# An antibody Fv against a Woesebacteria RNA-binding protein

The starting design is an antibody Fv that lies across the helices and strands of an RNA-binding protein from Candidatus Woesebacteria. All structures and outcomes here come from computation, with nothing measured by experiment.

Target: MKKLLEFLVKGILGSDNFKIAEESENGQGHFIISVPKEMVGLIIGKEGKTIKTIRNLLRVKATLEKVGVSVSVQEES

Starting design: VH: EVQLVESGGGLVKPGGSLKLSCAASGFTFSRYPMSWVRQSPEKRLEWVAEVDSNGSYTYYPDTLTGRFTISRDNAKNTLYLEMTSLRSEDTAMYYCASEIGVDEYWGQGTLVTVSA VL: DIVMTQSPSSLAVSVGEKVTMSCRSSQSLYQSDVDLNAVAWFQQKPGQSPKMLIYWASYRASGVPDRFTGSGSGTDFTLTISSVQAEDLAVYYCKQYVAPDTFGGGTKLEIK

Numbering is sequential along each chain. Antibody residues carry VH or VL, and unprefixed residues belong to the target.

CDR-H1 faces the target's strands, where VH R31 forms salt bridges with E23 and E25. In CDR-H2, VH Y57 covers V40 and I44. CDR-H3 and the VL loops line the helix running from K49 to T63, with VH E99 paired to R59 and VL D101 to K52.

## Along the strands and helices

What do VH S53→Y, G101→L and D103→Q do to the starting design?

Prediction: The modelled interface deteriorates sharply, and the complex cannot be placed reliably. Originally, VH S53 grazes S72, VH D103 grazes R59, and the backbone of VH G101 hydrogen-bonds to R59. Larger side chains may crowd these spots, though no single edit can be blamed.

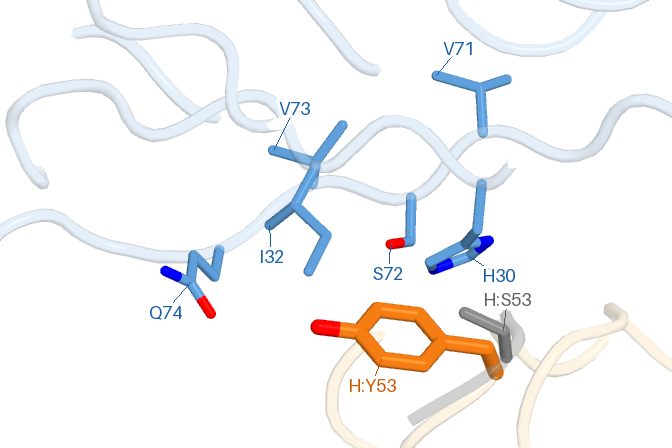
VH S53→Y near H30, V71 and S72, with the old side chain gray, the new one orange and target residues blue. Each close-up shows one of several predicted models, with close polar atoms joined by dashes; the text counts only contacts that most of the models share.

How does the starting design take VH R31→K, E99→D and V102→Y?

Prediction: There is a large deterioration, leaving the binding geometry uncertain. Lysine and aspartate keep the charges that pair with E23, E25 and R59, but alter their reach. Tyrosine might also be too bulky where VH V102 meets T63.

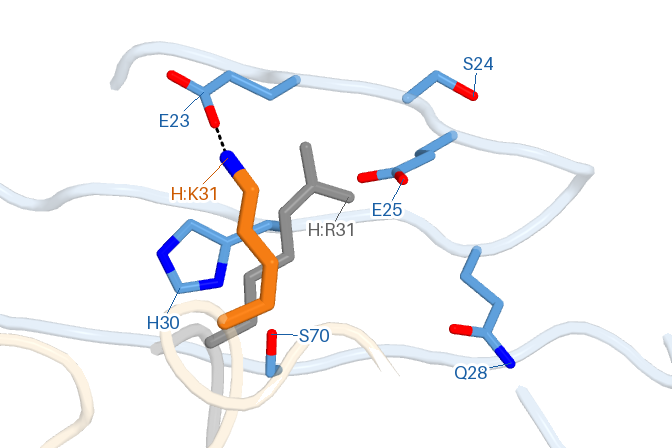
VH R31→K beside E23, E25 and H30.

What follows from VH Y32→R and E50→D with VL Y97→E?

Prediction: The modelled interface deteriorates, and no dependable arrangement emerges. The original residues hydrogen-bond to Q28, pair with R55 and rest against N56, respectively. Trading aromatic rings for charges plausibly sacrifices packing, while aspartate may fall short of R55.

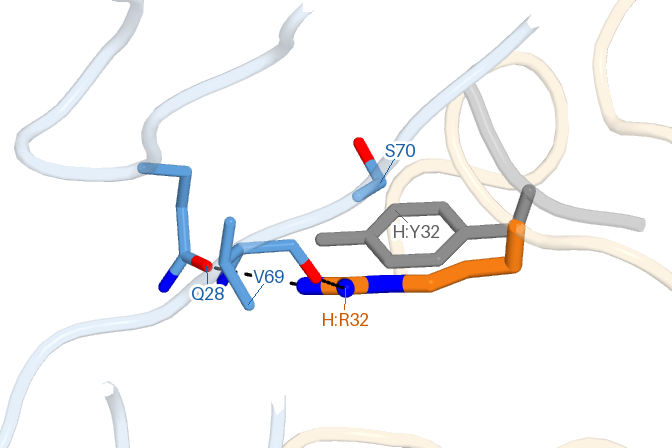
VH Y32→R beside Q28, V69 and S70.

And VH G101→Y together with VL V34→P and D101→G?

Prediction: Here too the modelled interface deteriorates, with its position unresolved. Glycine cannot keep the salt bridge from VL D101 to K52, and proline may reshape the loop where VL V34 covers L57 and V60. The VH glycine next to R59 again gains bulk.

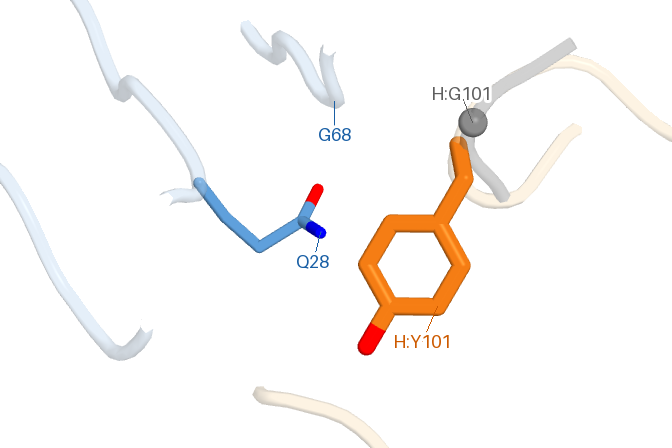
VH G101→Y near Q28 and G68.

What happens with VH S53→P plus VL Y97→T and P100→R?

Prediction: The modelled interface improves, making this variant the best design so far. VH P53 settles against S72, which serine only brushes. VL R100 turns a simple contact with the loop residue E47 into a salt bridge. These gains seem to outweigh the losses: VL T97 lacks tyrosine's packing and backbone hydrogen bond at N56, and VH E50 loses its salt bridge to R55. All three edits carry forward.

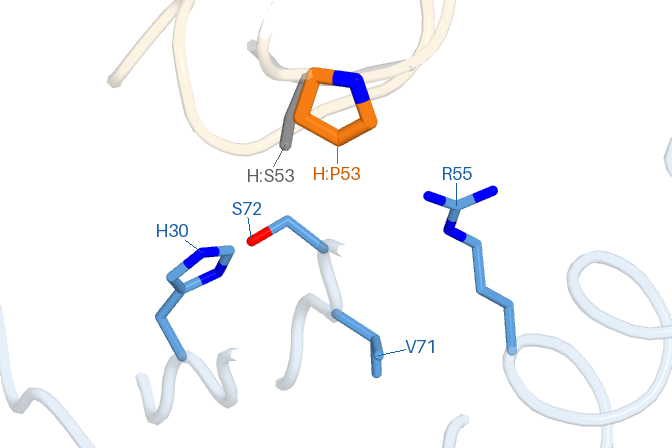
VH S53→P near H30, V71 and S72.

## Around CDR-H1 and its neighbouring loops

Building on that design, what do VH T28→A and P33→I do?

Prediction: They make the modelled interface deteriorate greatly, with no trustworthy placement. Alanine lacks the hydroxyl of VH T28, a residue that hydrogen-bonds to E25. Isoleucine replaces a rigid proline lying against R55, which could unsettle the loop.

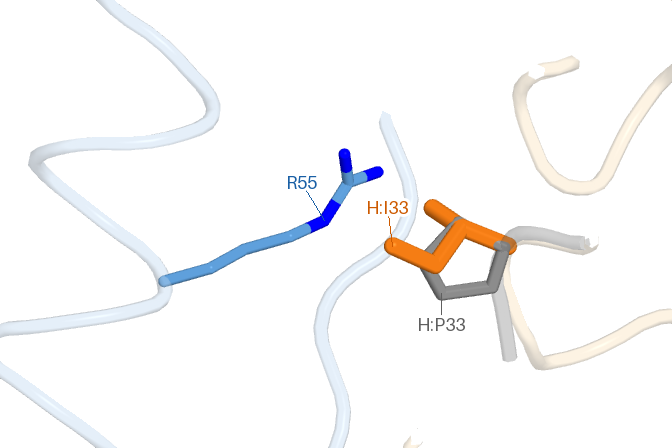
VH P33→I beside R55.

How do VH R31→Y and P53→V fare?

Prediction: The modelled interface deteriorates. VH Y31 gives up the salt bridges to E23 and E25, instead lying against E25, Q28 and H30 with a backbone hydrogen bond to S70. VH V53 still touches S72, but VH N54 loses its hydrogen bond to the V73 backbone and VH Y59 leaves I44. Removing the proline may have shifted CDR-H2.

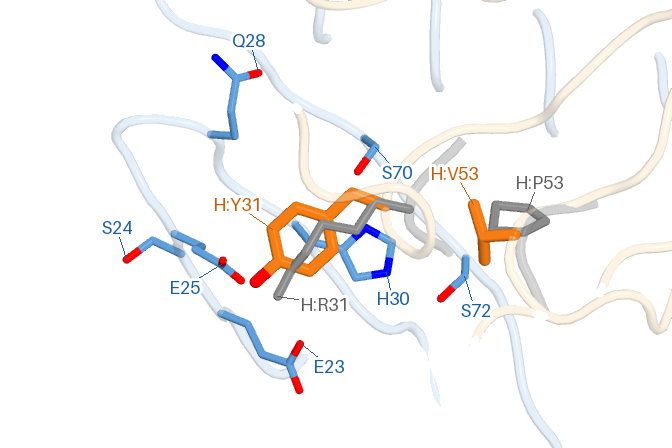
VH R31→Y and P53→V with E23, E25, Q28, H30, S70 and S72.

What about VH Y32→K and G101→V with VL R100→K?

Prediction: A steep deterioration leaves the Fv without a well-defined position. The ring against S70 is gone, the glycine at R59 becomes branched, and lysine may not reproduce arginine's pairing with E47. Any of these could be responsible.

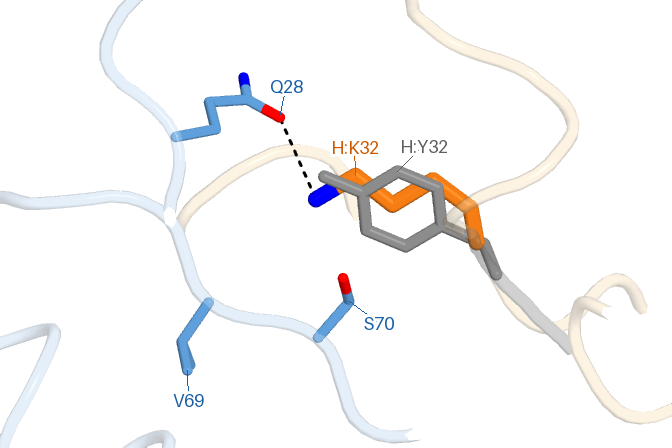
VH Y32→K beside Q28, V69 and S70.

What if VH R31→Y is paired with VH V102→A?

Prediction: The modelled interface improves, and both edits join the best design so far. In place of arginine's salt bridges, VH Y31 spreads over S24, E25, Q28 and H30, with backbone hydrogen bonds to H30 and S70. VH T28 and Y32 gain packing against E25 and Q28, respectively, while VH A102 only skims T63, where valine sat closely. The same tyrosine fares differently alongside VH P53→V, so its companion edits evidently matter.

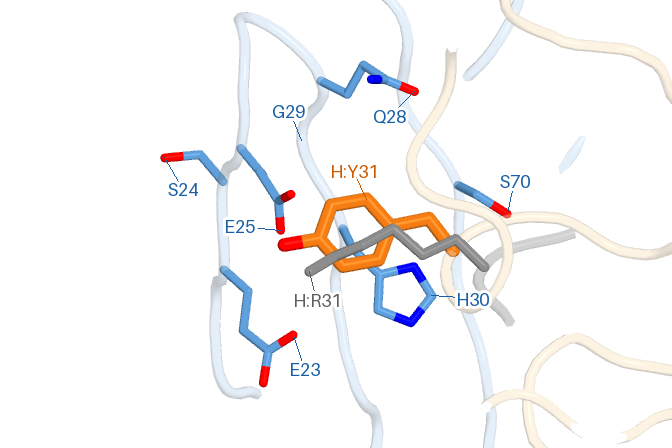
VH R31→Y among E23, S24, E25, Q28, H30 and S70.

From there, what is the effect of VH F27→W, Y31→T and E99→D?

Prediction: The modelled interface deteriorates heavily, and its geometry becomes unreliable. Threonine is probably too small to cover the strands as tyrosine does, and the acid facing R59 is shortened again. Tryptophan enlarges a residue that hardly reaches Q28.

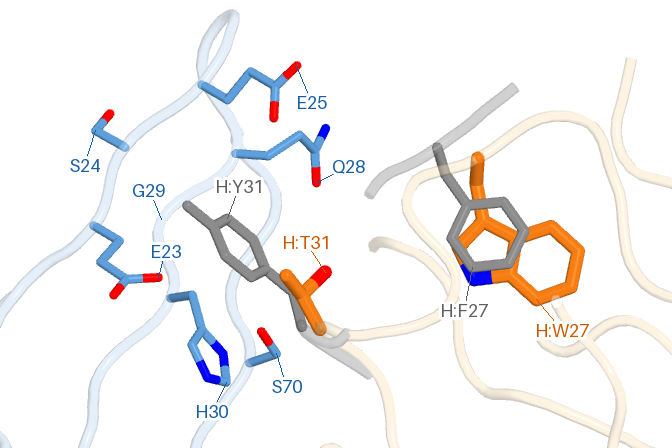
VH Y31→T and F27→W near E25, Q28 and H30.

How does the design respond to VH Y31→K and A102→D?

Prediction: It suffers a large deterioration of the modelled interface, with no convincing placement. Lysine looks complementary to E23 and E25 but lacks a flat ring to lay across the strands. Aspartate near R59 and T63 may be costly to shield from water.

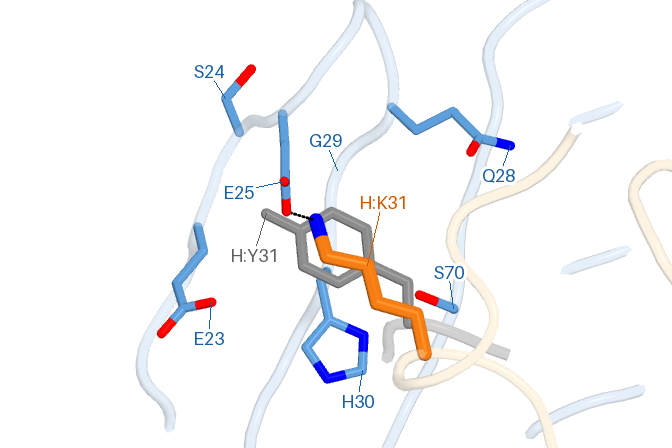
VH Y31→K beside E23, E25 and H30.

## Across the VH and VL contact patches

What comes of VH E50→A and I100→L with VL D101→F?

Prediction: The modelled interface deteriorates severely, and the docking is uncertain. VH E50 and I100 have only marginal contact with R55 and Q28, respectively. The likeliest cost is therefore the salt bridge from VL D101 to K52, which phenylalanine cannot form.

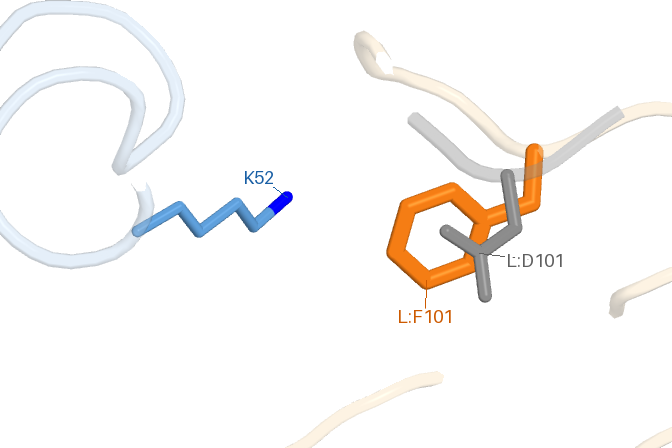
VL D101→F beside K52.

What do VH S30→F and Y57→Q change?

Prediction: The deterioration is large. VH position 30 makes no lasting target contact with either side chain, while VH Q57 loses tyrosine's hold on V40 and I44. This hydrophobic patch probably suits an aromatic ring better than a polar amide.

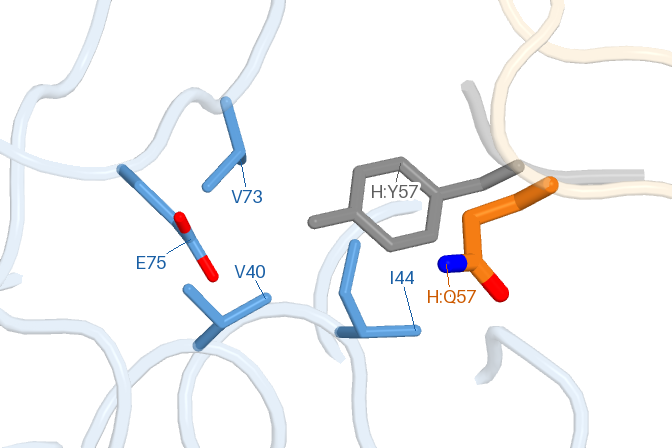
VH Y57→Q near V40, I44 and V73.

How about VH T28→Q, Y31→D and Y32→W?

Prediction: The modelled interface deteriorates greatly. VH Q28 leaves the target's E25, and VH D31 keeps only its backbone hydrogen bond to S70, placing a negative charge near acidic residues. VH W32 reaches G68 and V69 but drops the hydrogen bond to the target's Q28. CDR-H2 also rearranges, and a restored salt bridge from VH E50 to R55 does not compensate.

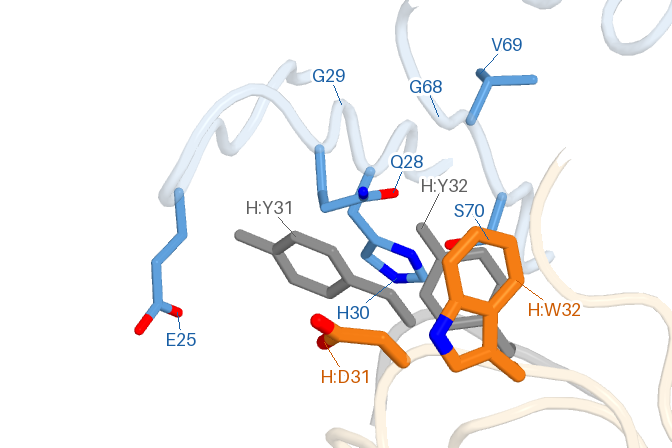
VH Y31→D and Y32→W with E25, Q28, H30, V69 and S70.

## The VL loops and the face around N56

What results from VL A38→F and T97→Y?

Prediction: The modelled interface improves greatly, and both edits enter the best design so far. VL F38 reaches N56 and V60, where alanine makes no sustained contact. VL Y97 restores the starting residue and its backbone hydrogen bond to N56, which threonine only brushes. VL A99 also gains contact with K49. The two rings probably fill space along the helix, though their contributions cannot be separated.

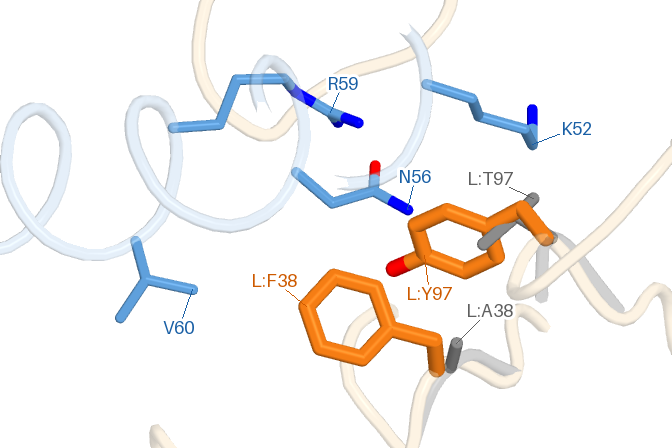
VL T97→Y and A38→F beside K52, N56, R59 and V60.

On that background, what do VH E104→D and VL D33→L and Y59→T do?

Prediction: The modelled interface improves, so this variant becomes the best design so far. VL L33 nestles against L57, which aspartate scarcely touches, and this hydrophobic match is the most plausible gain. VH D104 just grazes R59, and VL position 59 stays clear of the target. VH Y31 loses its backbone hydrogen bond to H30.

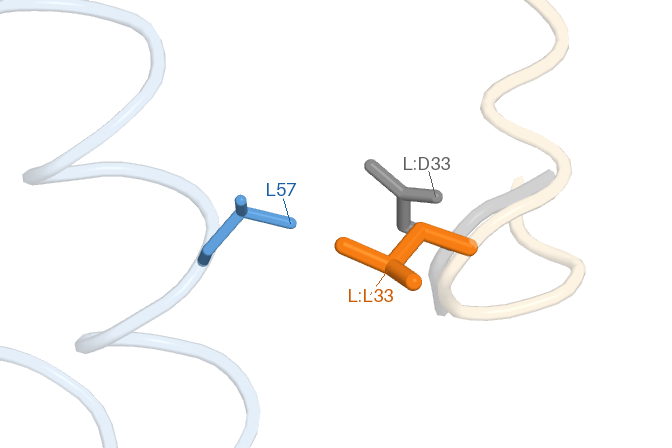
VL D33→L beside L57.

What is the outcome of VL F38→P and R100→D?

Prediction: A large deterioration of the modelled interface follows. Proline gives up the contacts with N56 and V60. Aspartate replaces the salt bridge to E47 with neighbouring negative charges, which should repel. Both edits probably contribute, and neither is kept.

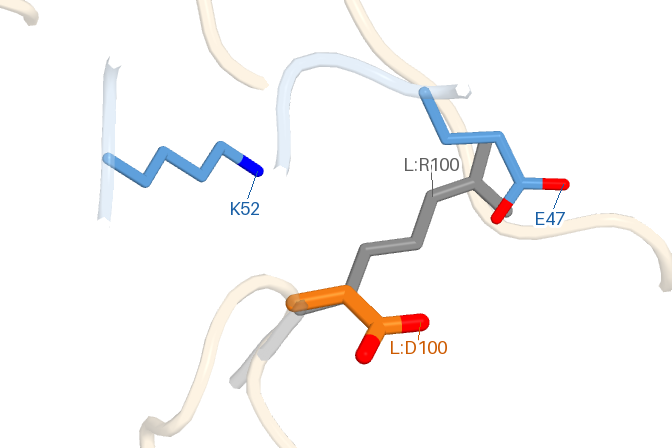
VL R100→D near E47 and K52.

## What the target wants

The best design overall carries VH R31→Y, S53→P, V102→A and E104→D, plus VL D33→L, A38→F, Y59→T and P100→R. Its modelled interface is confidently placed and greatly improved over the start.

Final design: VH: EVQLVESGGGLVKPGGSLKLSCAASGFTFSYYPMSWVRQSPEKRLEWVAEVDPNGSYTYYPDTLTGRFTISRDNAKNTLYLEMTSLRSEDTAMYYCASEIGADDYWGQGTLVTVSA VL: DIVMTQSPSSLAVSVGEKVTMSCRSSQSLYQSLVDLNFVAWFQQKPGQSPKMLIYWASTRASGVPDRFTGSGSGTDFTLTISSVQAEDLAVYYCKQYVARDTFGGGTKLEIK

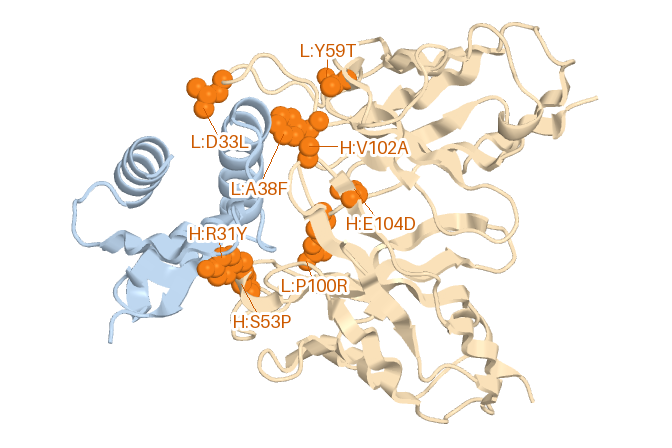
The final complex, with the target pale blue, the Fv pale orange and side chains that differ from the start as orange spheres.

Edits always come in groups, so preferences at single positions are inferences. On the strands, the predictions favor tyrosines at VH 31 and 32, with VH T28 beside E25 and VH P53 against S72. On the helices, they favor nonpolar and aromatic cover: VH Y57 over V40 and I44, VL L33 and V34 at L57, and VL F38 and Y97 around N56, with VL F38 also reaching V60. Complementary charges complete the interface: VH E99 with R59, VL D101 with K52 and VL R100 with E47.

The predictions argue against adding bulk at VH G101, shortening VH E99, removing the charge of VL D101, facing E47 with an acid at VL 100, or replacing the contacting tyrosines with charged side chains.